A single tyrosine, set in a beta strand among helices and loops, stood out at the binding site on BaeR, a transcriptional regulatory protein from Chloroflexota. The designs made against this site were minibinders of 94 residues. All structures and binding outcomes were computed, with each variant judged on its predicted interface, and none was measured.

Target sequence: MAIILYVEDHPPAQLLMGAVVAEMTIHTLITAGNGEQARQAALQHRPALYIVDLDLPDTDGVSLIRQLKQIHSASAVLVSAYAESVDVERLSGIVDAYLAKPLDPTDVAQIIEHTLTGSN

Starting binder: NALEARFPAFLPRALMLLMDLVAAGASEEETAERVDAFVEENAEPEWGELADIAYEGLMEQLEALMERRRSGREPRWVLAPGKGLTPARYQRRQ

The two are predicted to dock like this:
């Protein structure tokens, strides 16, 4: 059982991700609504996985992932409406996986398990 | 906290009902009606605004799944190189 930090500013999306994690995994989800809150959560909880939306009110998700990894090293998943245009190879040193919106619960669960088991 | 105890059981069940109906080929309209009925039968009055936010999320999820079904596209996620799964651009077939 691990702590997952989901950085997303949209409350309905936060609740839905919580439902996916609760129903389809053994892990615990915590949420942050912006980059500042996410950095505080990383300091306080040391999450095993970051799931970060690309568009946040105070920062972009790639920049935030870089900061979060410096606070506490863990795998990071980038969430974007533009995942088809994301150059995975260019970002591979920073982002460990990508999810495109709209989020499919099965895909979310699969990527969570893969990134947590693969990060040993 | 009664809200915390009942809400965690409620929302995953509503989400799974939604997903099962979509997977079975139900229309968006039929799925929304079935989820509405589930919410009416099972939601607790003290949830108030939280239930409304959850319902909004369920309907947004339904719209997203219906768009995926209309488009016929595979899920659009990929692990970074060396992590196992094929990048989405290598899996795309239409």
């Amino acid at each position: 059982m691990a702590i997952i930090l989901y950085v997303e500013d949209h409350p309905p999306a936060q609740l839905l991700m919580g439902a996916v994690v609760a129903e389809m995994t053994i892990h615990t989800l915590i949420t942050a609504g912006n980059g500042e809150q996410a950095r505080q959560a990383a300091l306080q909880h040391r999450p095993a996985l970051y799931i970060v939306d690309l568009d946040l009110p105070d920062t972009d998700g790639v920049s935030l992932i870089r900061q979060l990894k410096q606070i506490h090293s863990a795998s990071a998943v980038l969430v974007s409406a533009y995942a088809e245009s994301v150059d995975v190879e260019r970002l591979s040193g920073i982002v460990d996986a990508y999810l495109a919106k709209p989020l499919d619960p099965t895909d979310v669960a699969q990527i969570i398990e893969h990134t947590l088991t693969g990060s040993n | 906290n009664a809200l915390e105890a009942r809400f965690p059981a409620f929302l995953p069940r509503a989400l799974m009902l939604l997903m099962d109906l979509v997977a079975a080929g139900a229309s968006e309209e039929e799925t929304a009606e079935r989820v509405d009925a589930f919410v009416e039968e099972n939601a607790e009055p003290e949830w108030g605004e939280l239930a409304d936010i959850a319902y909004e999320g369920l309907m947004e999820q339904l719209e997203a799944l219906m768009e995926r079904r209309r488009s016929g596209r595979e899920p659009r996620w990929v692990l970074a190189p060396g992590k196992g799964l094929t990048p989405a651009r290598y899996q795309r077939r239409q």

In the starting model, the binder's first and third helices lay against a target surface that included Pro12, Leu15, Leu16 and Ala19. A binder strand and the loop after it formed backbone hydrogen bonds with target Tyr98 and Asp96. Each mutant was compared with the parent, the best design up to that point.

Changing binder proline 87 to tyrosine was predicted to be neutral for binding. Neither side chain at this loop position held a steady contact with the target, so the aromatic ring added nothing evident to the interface. The parent was retained.

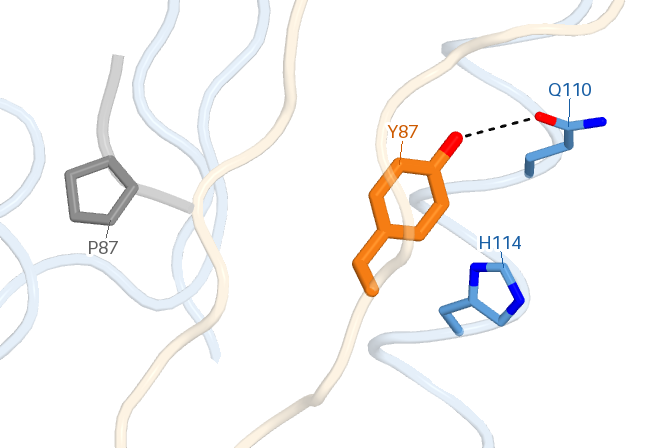
Proline 87 to tyrosine, superposed near target Gln110 and His114, with the old side chain gray, the new one orange and target residues blue. Each close-up shows one of several predicted models, with close polar atoms joined by dashes; the discussion ignores those that don't recur across predictions.

The mutant carrying glycine 57 to tryptophan was expected to come out far behind the parent. Gly57, in the third helix, had only grazed target Pro12 and Leu16, and with tryptophan the binder could not be placed reliably. The glycine probably allowed a close approach that left no room for an indole ring. The change was discarded.

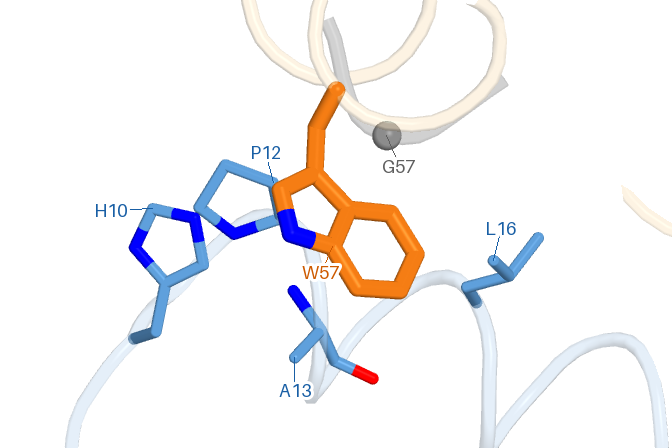
Glycine 57 to tryptophan, superposed near target His10, Pro12, Ala13 and Leu16.

Predicted binding stayed level when glutamate 60 was changed to aspartate. In the third helix, Glu60 had both hydrogen-bonded to target His10 and rested against it. The shorter aspartate kept only the hydrogen bond, while binder Leu85 gained contact with target Val88. Either carboxylate appeared able to serve the histidine, and the parent stood.

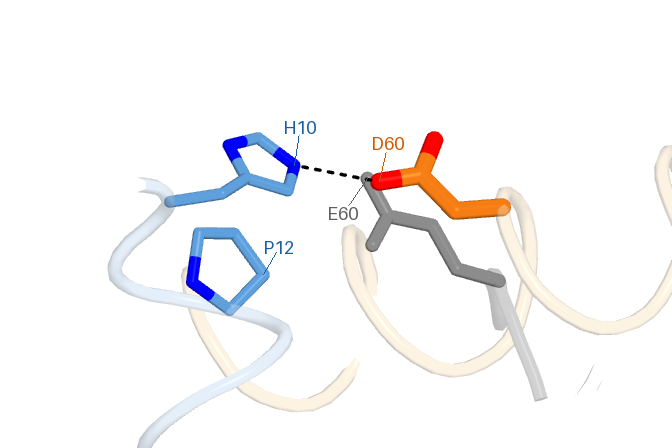
Glutamate 60 to aspartate, with target His10 and Pro12.

Proline 75 to tyrosine had a neutral effect on computed binding. The proline, in a binder loop, had no lasting contact with the target, whereas the tyrosine lay against target Ala83 and Ala100. The added contact brought no clear advantage and was not kept.

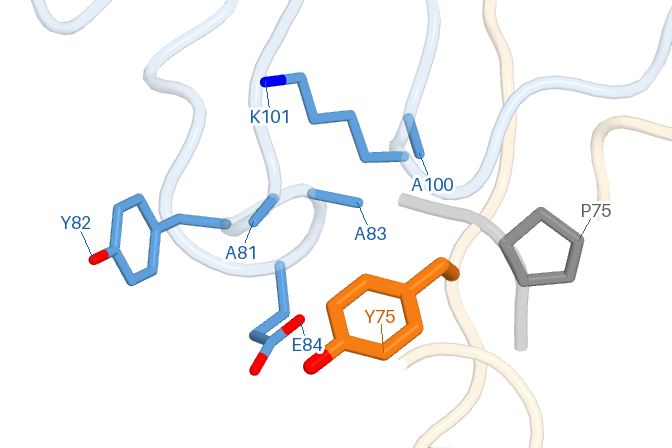
Proline 75 to tyrosine, superposed near target Tyr82, Ala83, Glu84 and Ala100.

A mutant combining arginine 68 to asparagine with tyrosine 90 to phenylalanine was predicted to finish level with the parent. Residue 68, in the third helix, only brushed target Pro102 in either form, and loop residue 90 formed no steady contact. The lost charge and hydroxyl group seemed peripheral, and neither change was adopted.

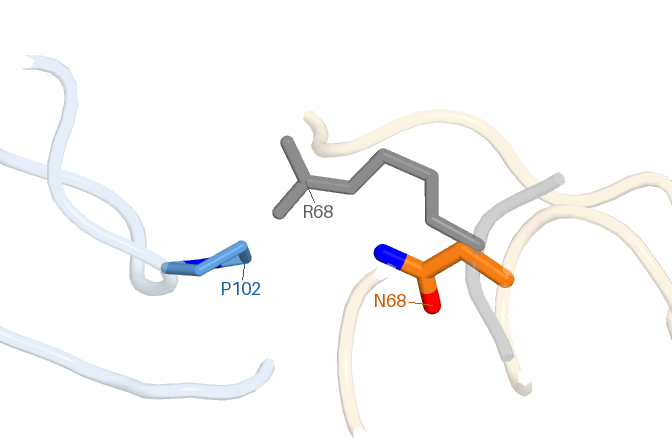
Arginine 68 to asparagine, superposed near target Pro102.

With lysine 83 changed to arginine, modelled binding remained about the same. The loop lysine had made glancing contact with target Asp96, His114 and Gly118, and the arginine formed a salt bridge with Asp96. Salt bridges exposed to water often contribute little, which may have applied here. Lysine was retained.

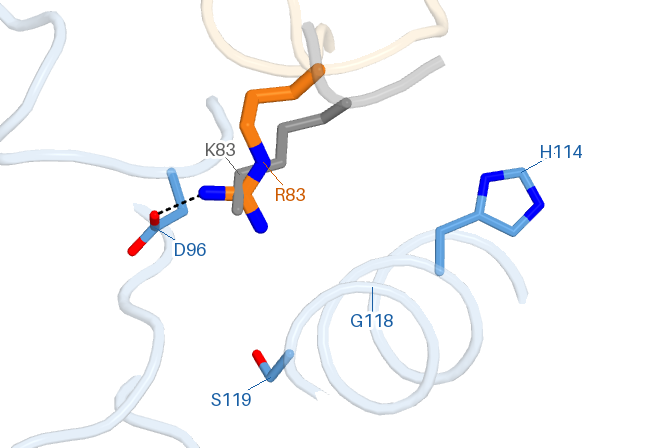
Lysine 83 to arginine, with target Asp96, His114, Gly118 and Ser119.

Alanine 54 to leucine was strongly unfavorable for predicted binding. Ala54 lay one helical turn from binder Gly57 and just reached target Leu15. The leucine mutant gave no dependable bound arrangement and was rejected. As at position 57, the likely cause was a large side chain in a space that suited a small one.

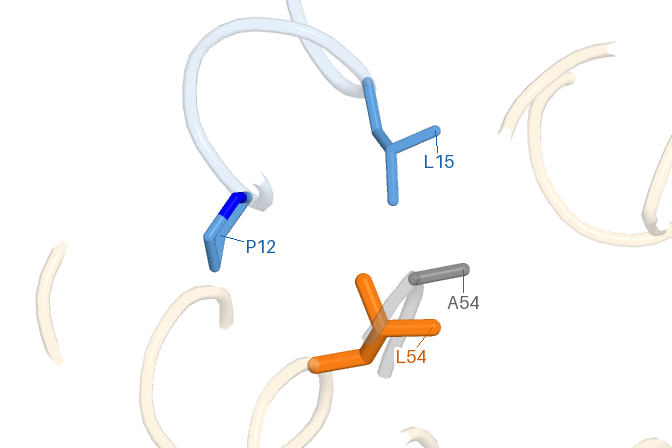
Alanine 54 to leucine, with target Pro12 and Leu15.

Leucine 11 to aspartate, together with leucine 65 to methionine, was expected to fall far behind the parent. Binder Leu11, in the first helix, had rested on target Leu15 and Ala19, while Leu65, in the third, had no steady contact. The mutant's position on the target was uncertain. Burying a charge against nonpolar residues was the more plausible cause, but the changes were not tested apart. Both were dropped.

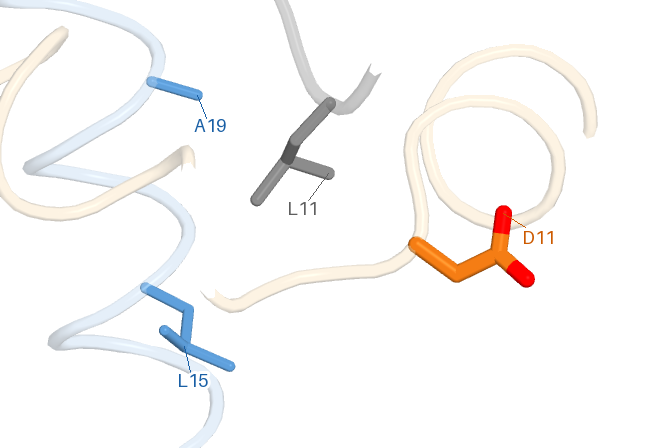
Leucine 11 to aspartate, superposed near target Leu15 and Ala19.

Predicted binding rose when methionine 19 to glutamine was combined with glutamine 61 to histidine. In the first helix, Met19 had only skimmed target Pro105, whereas Gln19 lay against target Asp104 and hydrogen-bonded to it. In the third helix, Gln61 had contacted target Leu16 and hydrogen-bonded to the backbone of Leu103; His61 instead settled against Pro102 and Leu103. Binder Leu50 lost contact with target Leu15. An amide suited the aspartate and a flat ring suited the proline, but the gain could not be assigned to either. This mutant became the parent.

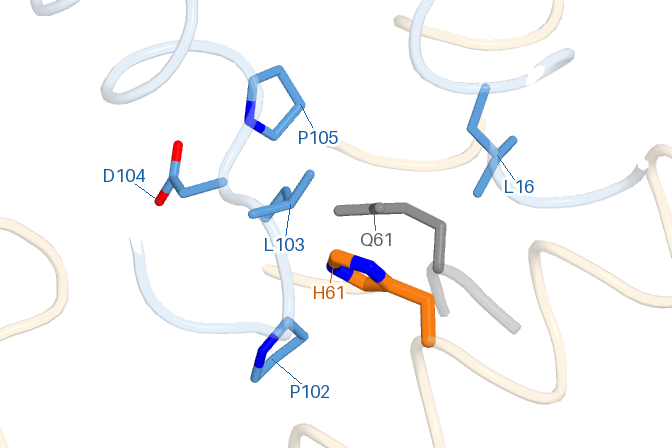
Glutamine 61 to histidine, with target Leu16, Pro102, Leu103, Asp104 and Pro105.

Glutamate 60 to valine was unfavorable for computed binding and was not kept. Valine could not hydrogen-bond to target His10 and made only marginal contact with it. Since aspartate had preserved the bond without penalty, the polar interaction appeared to matter more than side-chain length.

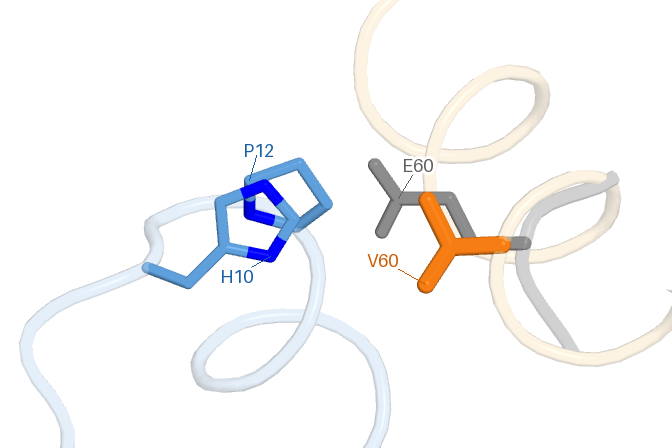
Glutamate 60 to valine, with target His10 and Pro12.

The mutant with isoleucine 53 to threonine was predicted to come out even with the parent. Both beta-branched side chains sat against target Pro12 and Leu15 from the third helix. Elsewhere, binder Leu50 regained target Leu15 and binder Leu79 met target Ile111. The position evidently tolerated a smaller, more polar residue, but the parent was unchanged.

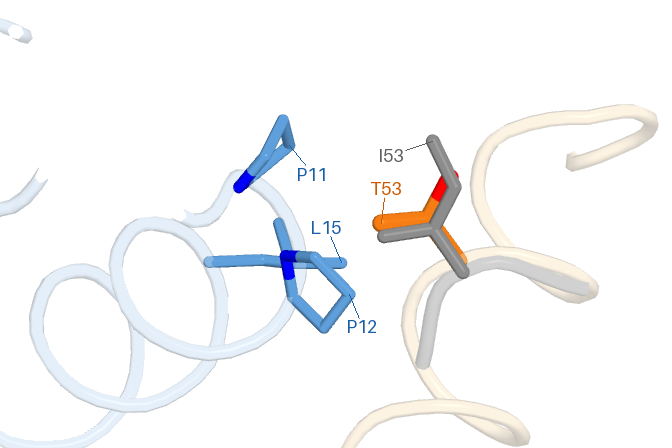
Isoleucine 53 to threonine, with target Pro11, Pro12 and Leu15.

Modelled binding dropped with leucine 11 to methionine plus alanine 80 to asparagine. Met11 kept target Leu16 and Ala19 but lost Leu15, which binder Leu50 now reached. In the loop after the strand, Asn80 preserved the backbone hydrogen bond to target Asp96 but lost the alanine's close fit against Ser92 and Asp96. Binder Lys83 also lost its contact and salt bridge with Asp96, and binder Trp77 parted from target Asp107. A looser fit in either region could have been responsible, and both changes were discarded.

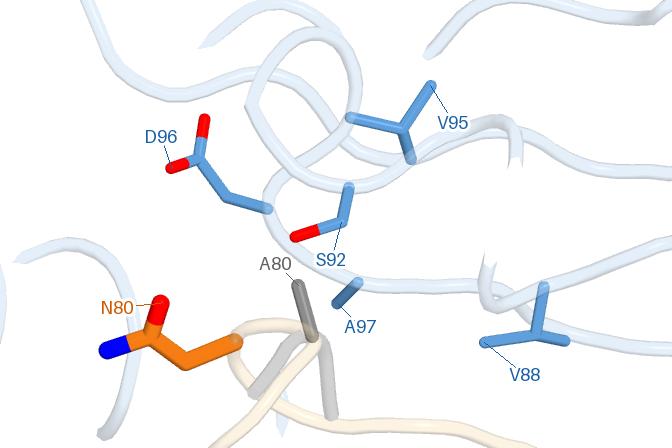
Alanine 80 to asparagine, with target Val88, Ser92, Val95, Asp96 and Ala97.

Proline 8 to methionine was favorable for predicted binding. In the first helix, the proline had touched target Ala22, whereas the methionine lay on target Ala19. Binder Leu50 recovered its contact with target Leu15, and binder Lys83 no longer pressed against Asp96. A flexible nonpolar chain may have fitted the alanine-rich surface better, and removing a proline may also have steadied the helix. The mutant became the parent.

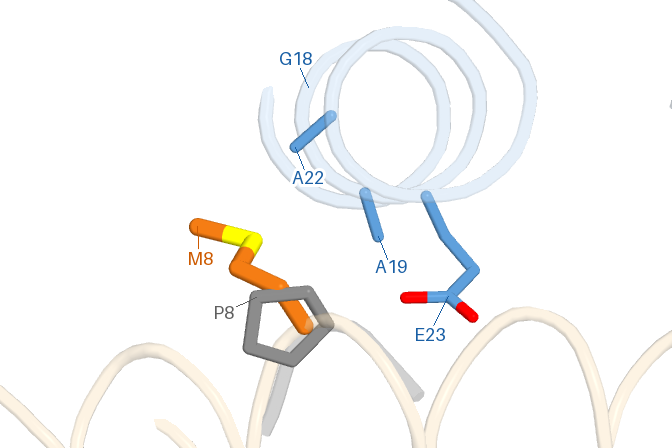
Proline 8 to methionine, with target Gly18, Ala19, Ala22 and Glu23.

Isoleucine 53 to threonine, applied to this new parent, was expected to come out level with it. Threonine again preserved the contacts with target Pro12 and Leu15, although binder Arg73 lost touch with target Glu84. The tolerance thus held in both backgrounds, and isoleucine stayed.

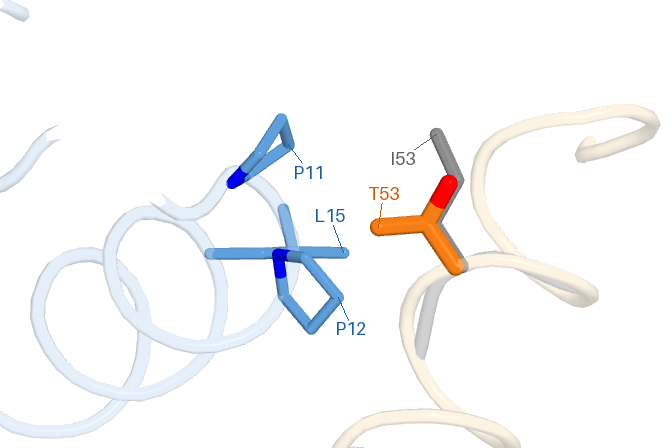
Isoleucine 53 to threonine, with target Pro11, Pro12 and Leu15.

Computed binding fell sharply when alanine 54 to valine was paired with histidine 61 to phenylalanine. In the parent's third helix, Ala54 had lightly met target Leu15 and His61 had rested on target Pro102 and Leu103. The mutant yielded no trustworthy complex and was set aside. Crowding at position 54 would agree with the leucine result, but a penalty from the larger, nonpolar ring at position 61 could not be excluded.

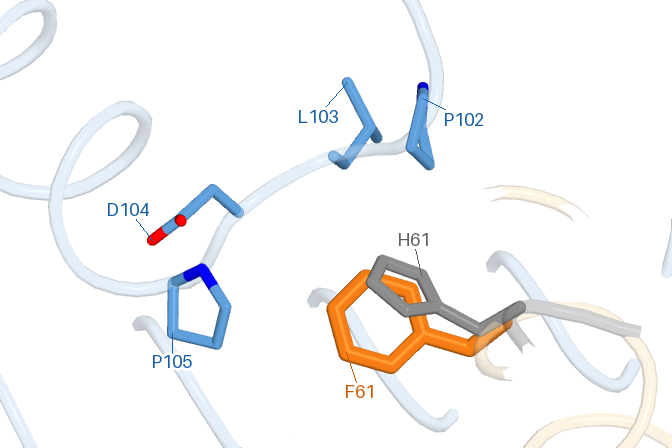
Histidine 61 to phenylalanine, with target Pro102, Leu103, Asp104 and Pro105.

Binder proline 12 to phenylalanine was predicted to favor binding. The proline, in the first helix, had contacted target Ala19 and Glu23; the phenylalanine kept both and extended to Val20 and Met24. Binder Met8 also gained target Gly18, binder Ile53 gained target Pro11, and binder Gln19 shifted from target Asp104 to Pro105. The ring probably covered nonpolar surface beyond the proline's reach, and the helix may have benefited from losing another proline. The change was kept.

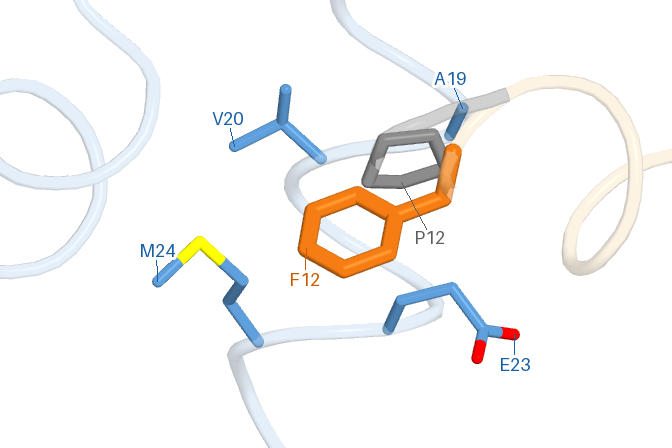
Proline 12 to phenylalanine, with target Ala19, Val20, Glu23 and Met24.

This last mutant was the best design overall, with a confidently modelled interface and predicted binding far better than at the start. It carried proline 8 to methionine, proline 12 to phenylalanine, methionine 19 to glutamine and glutamine 61 to histidine.

Final binder: NALEARFMAFLFRALMLLQDLVAAGASEEETAERVDAFVEENAEPEWGELADIAYEGLMEHLEALMERRRSGREPRWVLAPGKGLTPARYQRRQ

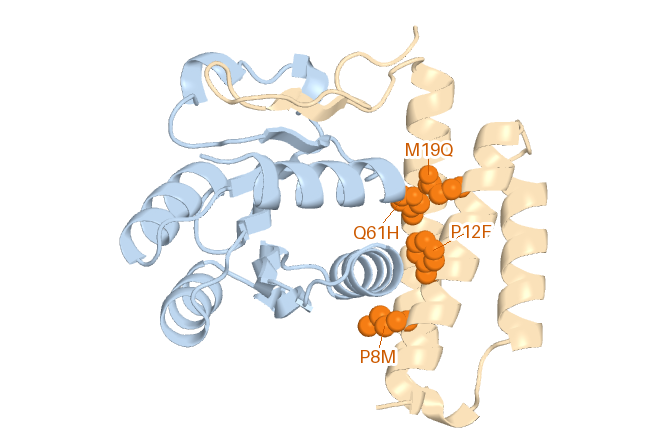
The final complex, with the target pale blue, the binder pale orange and the side chains that differ from the start as orange spheres.

Taken together, the predictions favored broad nonpolar coverage of the target helix from Leu15 to Met24, supplied by binder Met8, Leu11 and Phe12. Along the binder's third helix, they favored small residues at positions 54 and 57, isoleucine or threonine at 53, and a carboxylate at 60 for target His10. His61 against target Pro102 and Gln19 near target Pro105 were supported only as a pair. The final model also retained backbone pairing of binder Val78 and Ala80 with target Tyr98 and Asp96, with binder Trp77 against target Leu99, Asp107 and Ile111. Extra loop contacts from positions 75 and 83 brought no predicted gain. The predictions argued against bulk at positions 54 and 57, against losing the hydrogen bond at 60 and, less certainly because those changes came in pairs, against replacing binder Leu11 or Ala80.